# Designing a minibinder against a DUF2059 domain-containing protein

Our target is a DUF2059 domain-containing protein from Actinomycetes.

Target sequence: MTQTLNAILLDPTRRPAVVTDLQTLVDQEVSDSGGVSGAVIKTGYATVKKVKPGIVTSAVDKMLPDFATALEPFYADYRASAGTDFGAYLSARPAEAANALLGVSDSRANGSSSEAIKKVYAKLRPQGQKNVEEALPRLGRLIDQHAKG

Starting binder sequence: SNFGKFILAMLIMELRKEVSEENTDEKKARNEIADGLAEVLLIMVDEGVEANAPLLMKTLKKAQKFYKKINQ

Structure prediction before any mutation:
């Protein structure tokens, strides 16, 4: 029986490194925000991190089981194929993969008691899907690296 | 569209999530900061970034007060 994505990513010896790598990806995506809009985003990001130190690490760690569950069908099919690049596999079906991952954030937004948060999430969700689609090669490489190590 | 906006929205949602040890005043301050940042993002998406500066500064001042309170 091939190892599941859950078993790979949530293994106690690998999980801290997986969380750190995902946090680095998040930091890089924020850092890549440009222009005046990017300056506001970077300031907001810094503010959130200042108000609740460790929030990015904590958020990633809390969501990781749900992300692994969302991608498990994709990983199982990938392992049954002759493929050697999970990022390419996900990128061949980008809307399906991205929407599976966004199901996690959809649930988090749906549970919020703040109408402002629900409203801004709904407006950003289509753009978020496109952004996740574009990140699939990096996510797949991250997963392959941890699956081999 | 900019992935940073989406990431910030997700972190704002996580900022609003309660840790059980937080007192009511700290929870209220943190939620006000989270809601202020959500409004900044909403205005940015709807109207443009220049409309955000006063609200962002107000939100940063609330964050500073929150820090001073929790670091006493």
């Amino acid at each position: 029986m091939t190892q599941t994505l859950n078993a790979i990513l949530l293994d106690p010896t690998r999980r801290p490194a997986v969380v750190t790598d995902l946090q680095t990806l998040v930091d890089q995506e924020v850092s890549d925000s440009g222009g005046v809009s990017g300056a506001v985003i970077k300031t907001g990001y810094a503010t959130v991190k200042k108000v609740k130190p460790g929030i990015v690490t904590s958020a990633v760690d809390k969501m990781l089981p749900d992300f692994a569950t969302a991608l498990e069908p994709f990983y199982a099919d990938y392992r049954a194929s002759a493929g050697t690049d999970f990022g390419a596999y996900l990128s061949a079906r980008p809307a399906e993969a991205a929407n599976a991952l966004l199901g996690v954030s959809d649930s988090r937004a749906n549970g919020s008691s703040s109408e402002a948060i629900k409203k801004v999430y709904a407006k950003l969700r289509p753009q978020g899907q496109k952004n996740v689609e574009e990140a699939l090669p990096r996510l797949g490489r991250l997963i392959d690296q941890h699956a081999k190590g | 569209s900019n992935f940073g906006k989406f990431i910030l929205a997700m972190l704002i949602m996580e900022l609003r999530k309660e840790v059980s040890e937080e007192n009511t005043d700290e929870k209220k301050a943190r939620n006000e900061i989270a809601d202020g940042l959500a409004e900044v993002l909403l205005i940015m998406v709807d109207e443009g970034v220049e409309a955000n500066a006063p609200l962002l500064m107000k939100t940063l001042k609330k964050a500073q007060k929150f820090y001073k309170k929790i670091n006493q």

Every structure here, and every gain, loss or lack of change, is a computational estimate rather than a measurement.

## The binder's second and third helices

We begin with I33T, in the binder's second helix, where isoleucine rests against target V51. The substitution is predicted to be neutral. Threonine keeps the contact, perhaps because it has a similarly branched shape and still offers a methyl group. The starting sequence remains our working design.

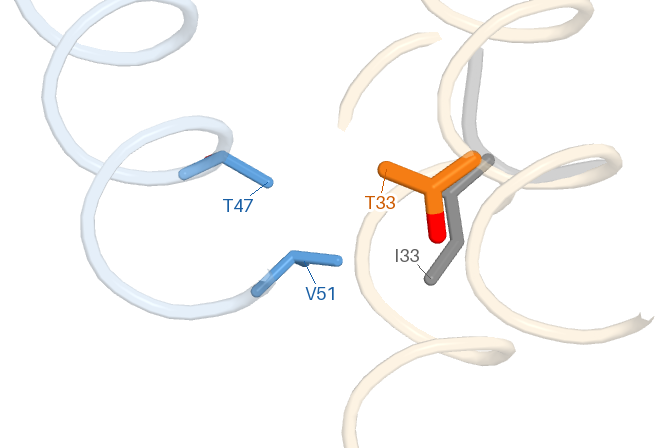
I33T is shown near target T47 and V51, with the old side chain in gray, the new one in orange and target residues in blue. In every panel, a dashed line is a polar contact in that particular model; a bond that most other predictions lack is treated as absent in the text.

Next comes L42E+K68D. L42, in the second helix, lies against target K119, V120 and K123, while K68, in the third, has no steady partner. The pair is predicted to stabilize the complex, and both substitutions enter the working design. E42 only grazes target A116 and V120, but D68 forms a salt bridge with target K50. Both changes add negative charge near target lysines, a plausible reason for the gain, though we cannot divide the credit between them.

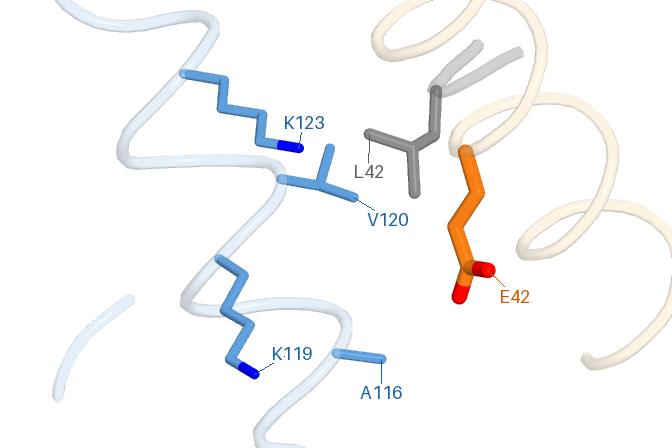
L42E is shown with target A116, K119, V120 and K123.

## The first helix and its surroundings

G4F+E14V changes the first helix at two places. G4 has only faint contact with target E29, V30, S33 and I41, and E14 makes salt bridges with target K62 and R108. This step is predicted to be strongly deleterious, so we leave it behind. F4 meets target V30 and I41, while binder I7 loses target E29 and V30. V14 touches target I55 and A59 but cannot pair with a charge. Crowding near position 4, the missing salt bridges, or both could be responsible.

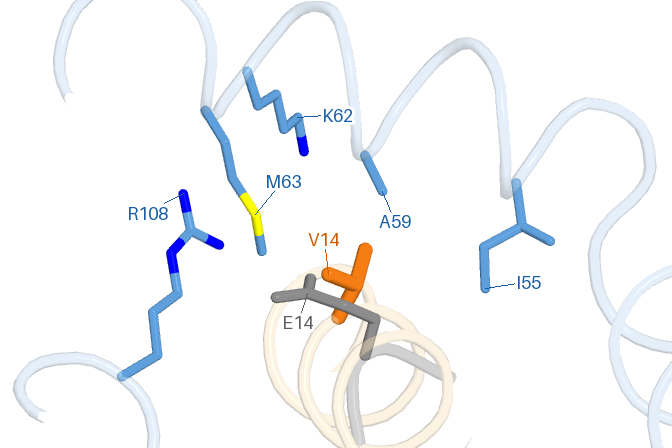
E14V appears among target I55, A59, K62, M63 and R108.

In the same helix, consider N2L+A9E. Binder N2 brushes target N131, and binder A9 just reaches target L124. The prediction is a large destabilization, and neither substitution is kept. L2 now contacts target Q127. E9 sits among target V120, Y121 and L124 and hydrogen-bonds to the Y121 backbone. Burying a carboxylate in such nonpolar surroundings may cost more than that bond repays, although this step does not isolate A9E.

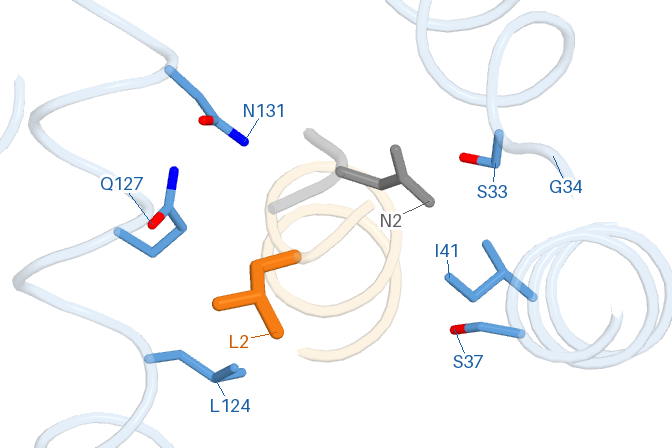
N2L is shown with nearby target residues, including S33, S37, Q127 and N131.

What about L41Y? This leucine, in the second helix, leans on target V120. Replacing it is predicted to destabilize the complex greatly, so leucine stays. Tyrosine touches both V120 and L124 of the target, and those contacts alone do not explain the penalty. One possibility is that the larger ring and its polar hydroxyl fit poorly against this aliphatic patch.

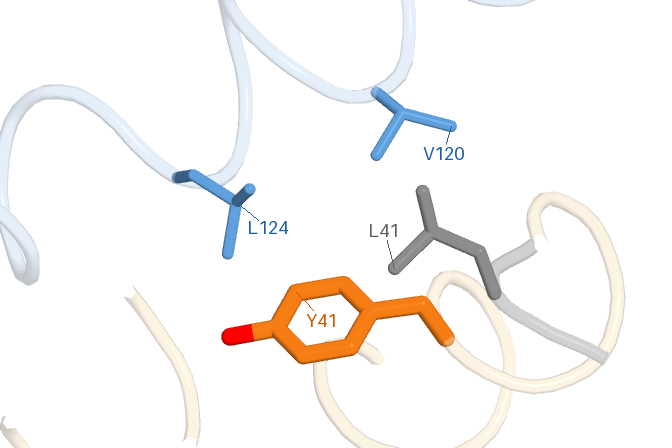
L41Y is shown beside target V120 and L124.

Back in the first helix, L11W replaces a leucine that nestles against target Y45 and V56. It is predicted to be highly deleterious, and we drop it. Tryptophan keeps those partners and adds target A59, but contacts shift around it. Binder G4, I7 and L8 pick up target Y45, while binder M10 loses target Y121 and binder E18 loses its salt bridge to target K52. The bulky indole probably forces the helix to sit differently.

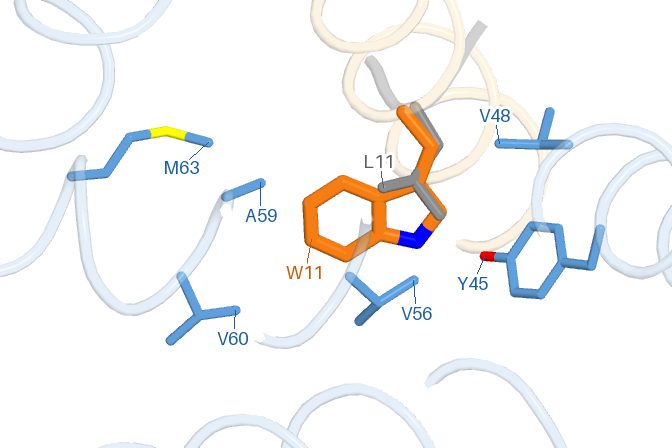
L11W is surrounded by target Y45, V48, V56, A59, V60 and M63.

## Along the target helix from V40 to V51

Q64I takes us to the binder's third helix. The glutamine hydrogen-bonds to target T47 and lies against both that threonine and target K50. The substitution is predicted to destabilize the complex and is not adopted. Isoleucine still touches T47, but its side chain cannot form a hydrogen bond. Losing that polar interaction is a likely cause, though some contacts along the first helix also change.

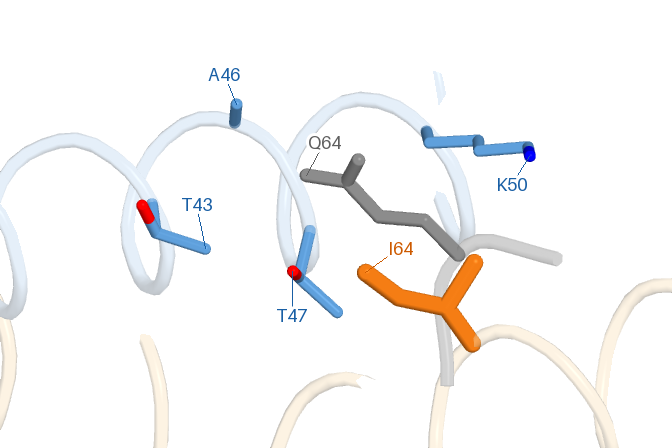
Q64I is shown with target T43, A46, T47 and K50.

One turn along, Y67A removes an aromatic ring that contacts target K50 and V51. This is predicted to be beneficial, and it joins L42E+K68D in the working design. Alanine, small as it is, reaches the same partners. Elsewhere, binder E14 gains target A59, and binder E18 trades its salt bridge with target K52 for contact with I55 and a hydrogen bond to S58. The smaller side chain may let the binder settle more comfortably against the target.

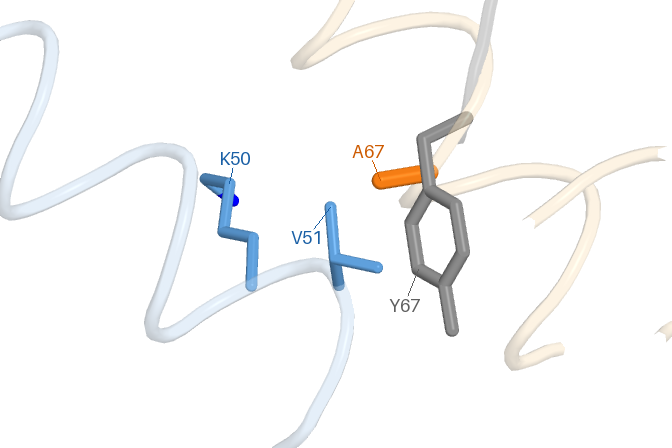
Y67A is shown next to target K50 and V51.

Now take L37F+L56R. L37, in the second helix, touches target T47, and L56, in the third, touches target V40. Together the substitutions are predicted to destabilize the complex severely, and we discard them. F37 spreads across target G44, T47 and V48, whereas R56 hardly reaches V40. The ring may be too large for its space, or arginine may be a poor replacement beside a nonpolar valine. The paired change cannot tell us which.

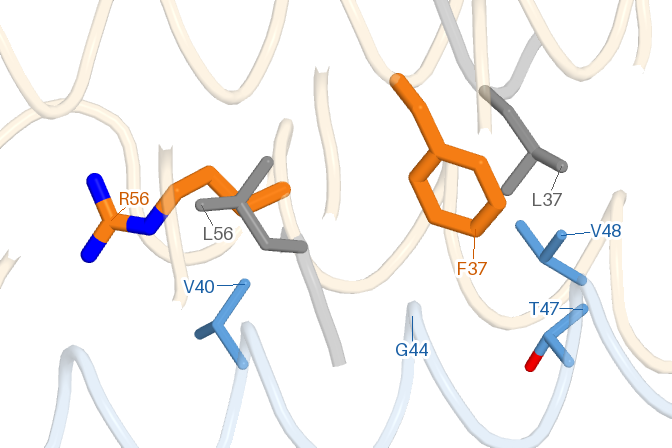
L37F+L56R is shown with target V40, G44, T47 and V48.

## The first helix and the far end of the hairpin between the other two

M10A+A51S pairs a first-helix methionine, which contacts target S105 and Y121, with a loop alanine that has no lasting target contact. The predicted effect is neutral, leaving the working design as it is. Neither new residue holds a steady contact with the target. Methionine's contacts therefore seem to contribute little, unless the serine somehow compensates.

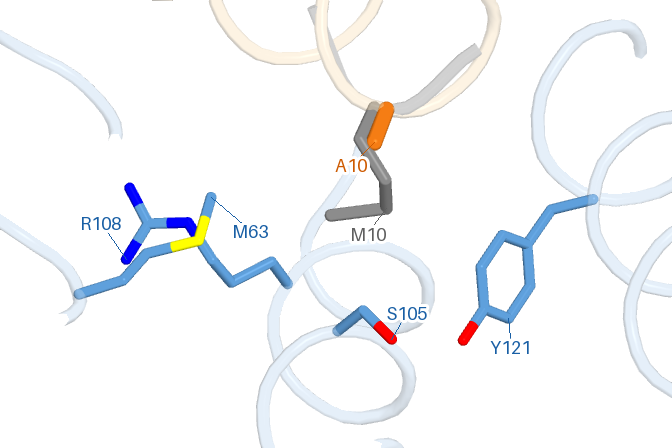
M10A is shown near target M63, S105, R108 and Y121.

M10A+I12L again removes that methionine from target S105 and Y121, and also changes binder I12, which only skims target V48 and I117. Predicted stability is about the same, and we do not carry the pair forward. A10 again lacks a steady partner, while L12 settles against target I117 and binder L11 gains target V48 and I55. Similar outcomes in both pairings suggest that position 10 does not need a long side chain.

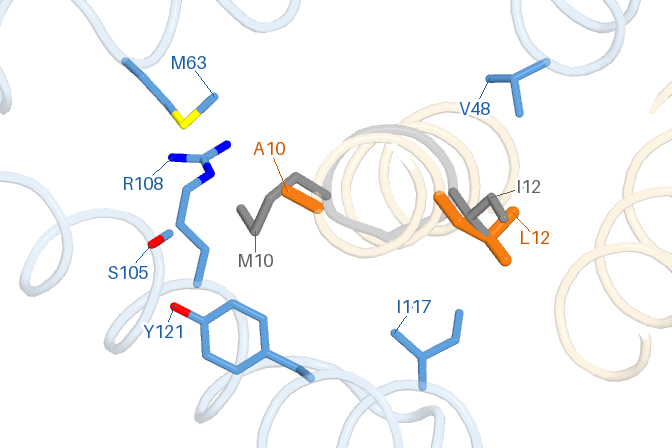
M10A+I12L appears with target V48, M63, S105, R108, I117 and Y121.

We turn to F3L+M57I. F3, in the first helix, contacts target E29, N131 and V132, with a backbone hydrogen bond to N131. M57, in the third, lies on target V40 and T43. The step is predicted to be neutral, and the working design stands. L3 keeps the same neighbors without the hydrogen bond, I57 keeps only V40, and binder L60 gains contact and a backbone hydrogen bond with target T47. Both replacements are still hydrophobic, and small gains may offset small losses.

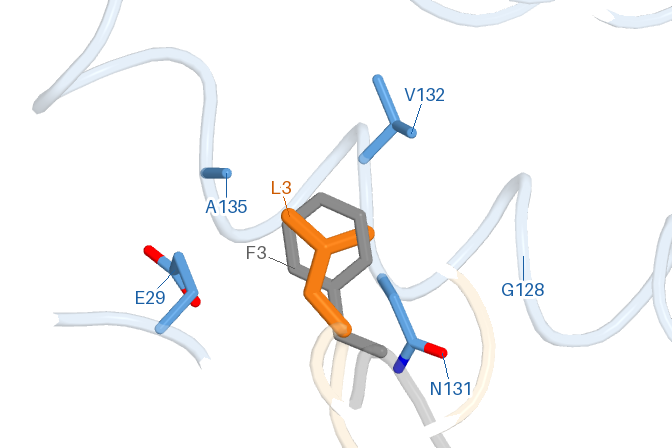
F3L is shown among target E29, G128, N131, V132 and A135.

## The surface from target T43 to I55, and nearby binder helices

L15D changes a first-helix leucine that rests on target V51 and K52. A strongly deleterious effect is predicted, so we keep leucine. Aspartate touches target I55 instead, and the nearby polar contacts rearrange: binder E18 loses its hydrogen bond to target S58 and takes over the K52 salt bridge from binder E22. Despite the neighboring lysine, this site seems to need a nonpolar surface that a short, charged side chain cannot supply.

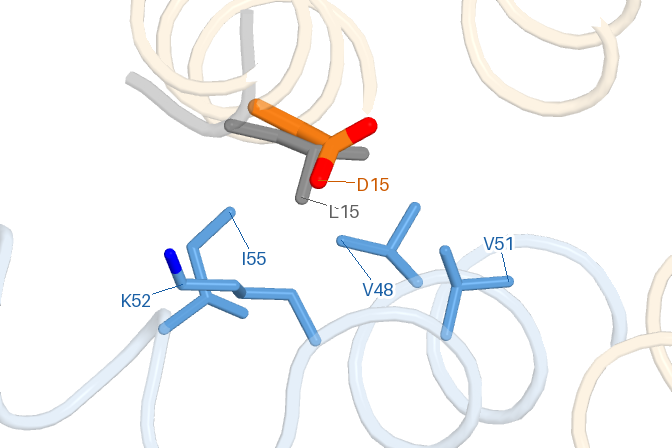
L15D is shown with target V48, V51, K52 and I55.

Q64I now returns, in a working design that carries Y67A. Here the glutamine hydrogen-bonds to target T47 and the backbone of target T43, and also touches target K50. Once more the substitution is predicted to be deleterious, and we set it aside. Isoleucine stays in contact with T47 and K50 but loses the hydrogen bonds, which strengthens the inference that the amide matters.

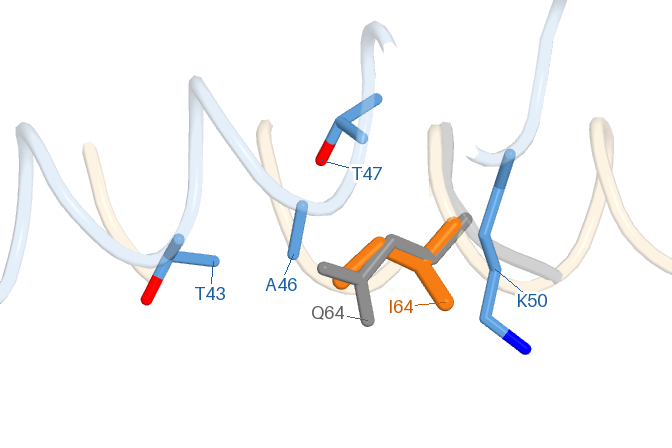
Q64I is seen beside target T43, A46, T47 and K50.

K5Q+Q64I replaces that same hydrogen-bonding glutamine along with K5, a first-helix lysine lying against target I41. The combination is predicted to destabilize the complex sharply and is not retained. Q5 contacts target I41 and L124, while I64 makes only glancing contact with target T43 and T47. The penalty exceeds that of Q64I alone, so K5Q appears to add a cost in this pairing, though its own contacts do not show why.

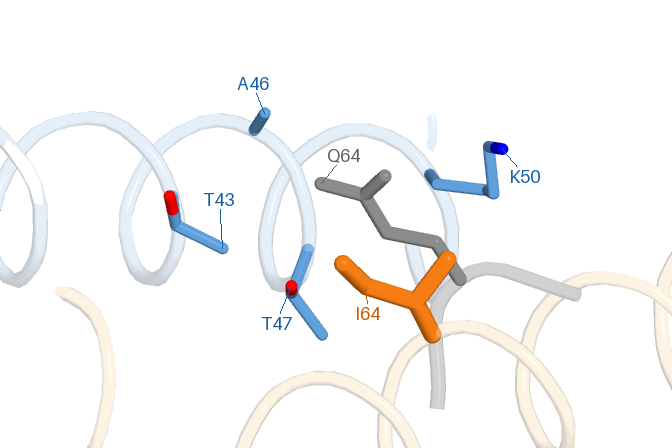
The Q64I substitution of this pair is shown with target T43, A46, T47 and K50.

E39R reverses a charge in the second helix, at a glutamate with no consistent target partner. It is predicted to be neutral, and the working design is unchanged. Arginine finds no steady partner either, although binder V45 gains contact with target V120. Position 39 probably lies too far from the target for its charge to matter much.

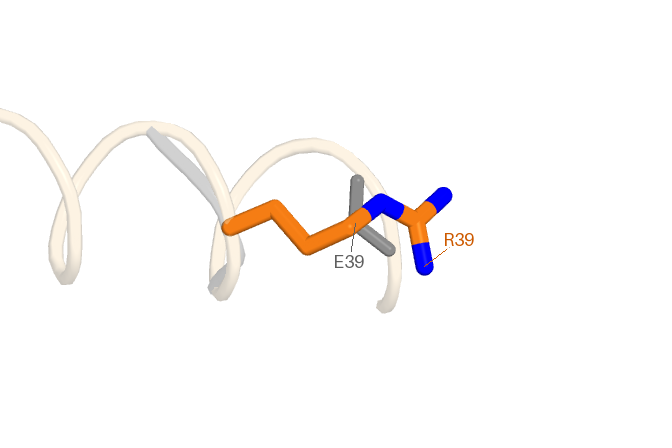
E39R is shown with no target residue close enough to be drawn.

With L15Y+V49L we change the first-helix leucine on target V51 and K52, plus a loop valine on target S37 and V40. The pair is predicted to be deleterious, and we pass it over. Both residues keep their partners, with Y15 adding target I55 and L49 adding target I41. However, binder E18 again replaces E22 in the salt bridge to target K52, and binder R30 no longer nestles against target V51. Extra bulk may disturb the neighbors, but neither substitution can be blamed alone.

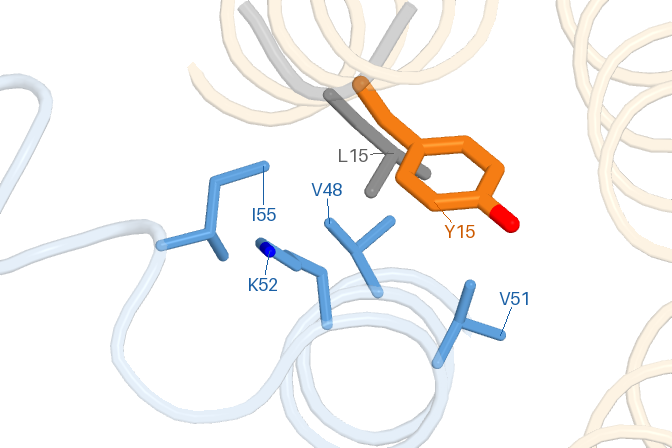
L15Y is shown among target V48, V51, K52 and I55.

## The whole interface

The best design overall carries L42E+Y67A+K68D, which together are predicted to stabilize the complex greatly relative to the start. Its interface is modelled with confidence.

Final binder sequence: SNFGKFILAMLIMELRKEVSEENTDEKKARNEIADGLAEVLEIMVDEGVEANAPLLMKTLKKAQKFADKINQ

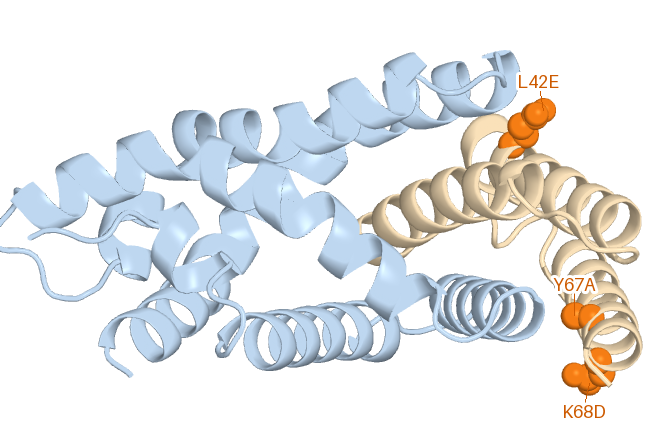
The whole final complex is shown with the target in pale blue, the binder in pale orange and the side chains that differ from the start as orange spheres.

So what does this target want from a binder? The predictions favor a hydrophobic face of well-fitted side chains. Binder F6 and I7 contribute to that face, although neither is varied here. Leucine is preferred over the alternatives tried at binder position 11, against target Y45 and V56, at 15, against target V51 and K52, and at 41, against target V120. Binder positions 3, 10, 12, 33, 39, 51 and 57 appear more forgiving.

Around that face, the predictions favor glutamine at binder position 64 to hydrogen-bond with target T43 and T47, and a small residue at 67 beside target K50 and V51. On the evidence of paired substitutions, they also favor acidic residues at binder positions 14, facing target K62 and R108, 42, near target K119 and K123, and 68, facing target K50.

They argue against large aromatics at binder positions 11 and 41, negative charge at 15 and possibly 9, and trading hydrogen bonds or salt bridges for nonpolar contact. In these models, a side chain that touches more of the target often fits it less well.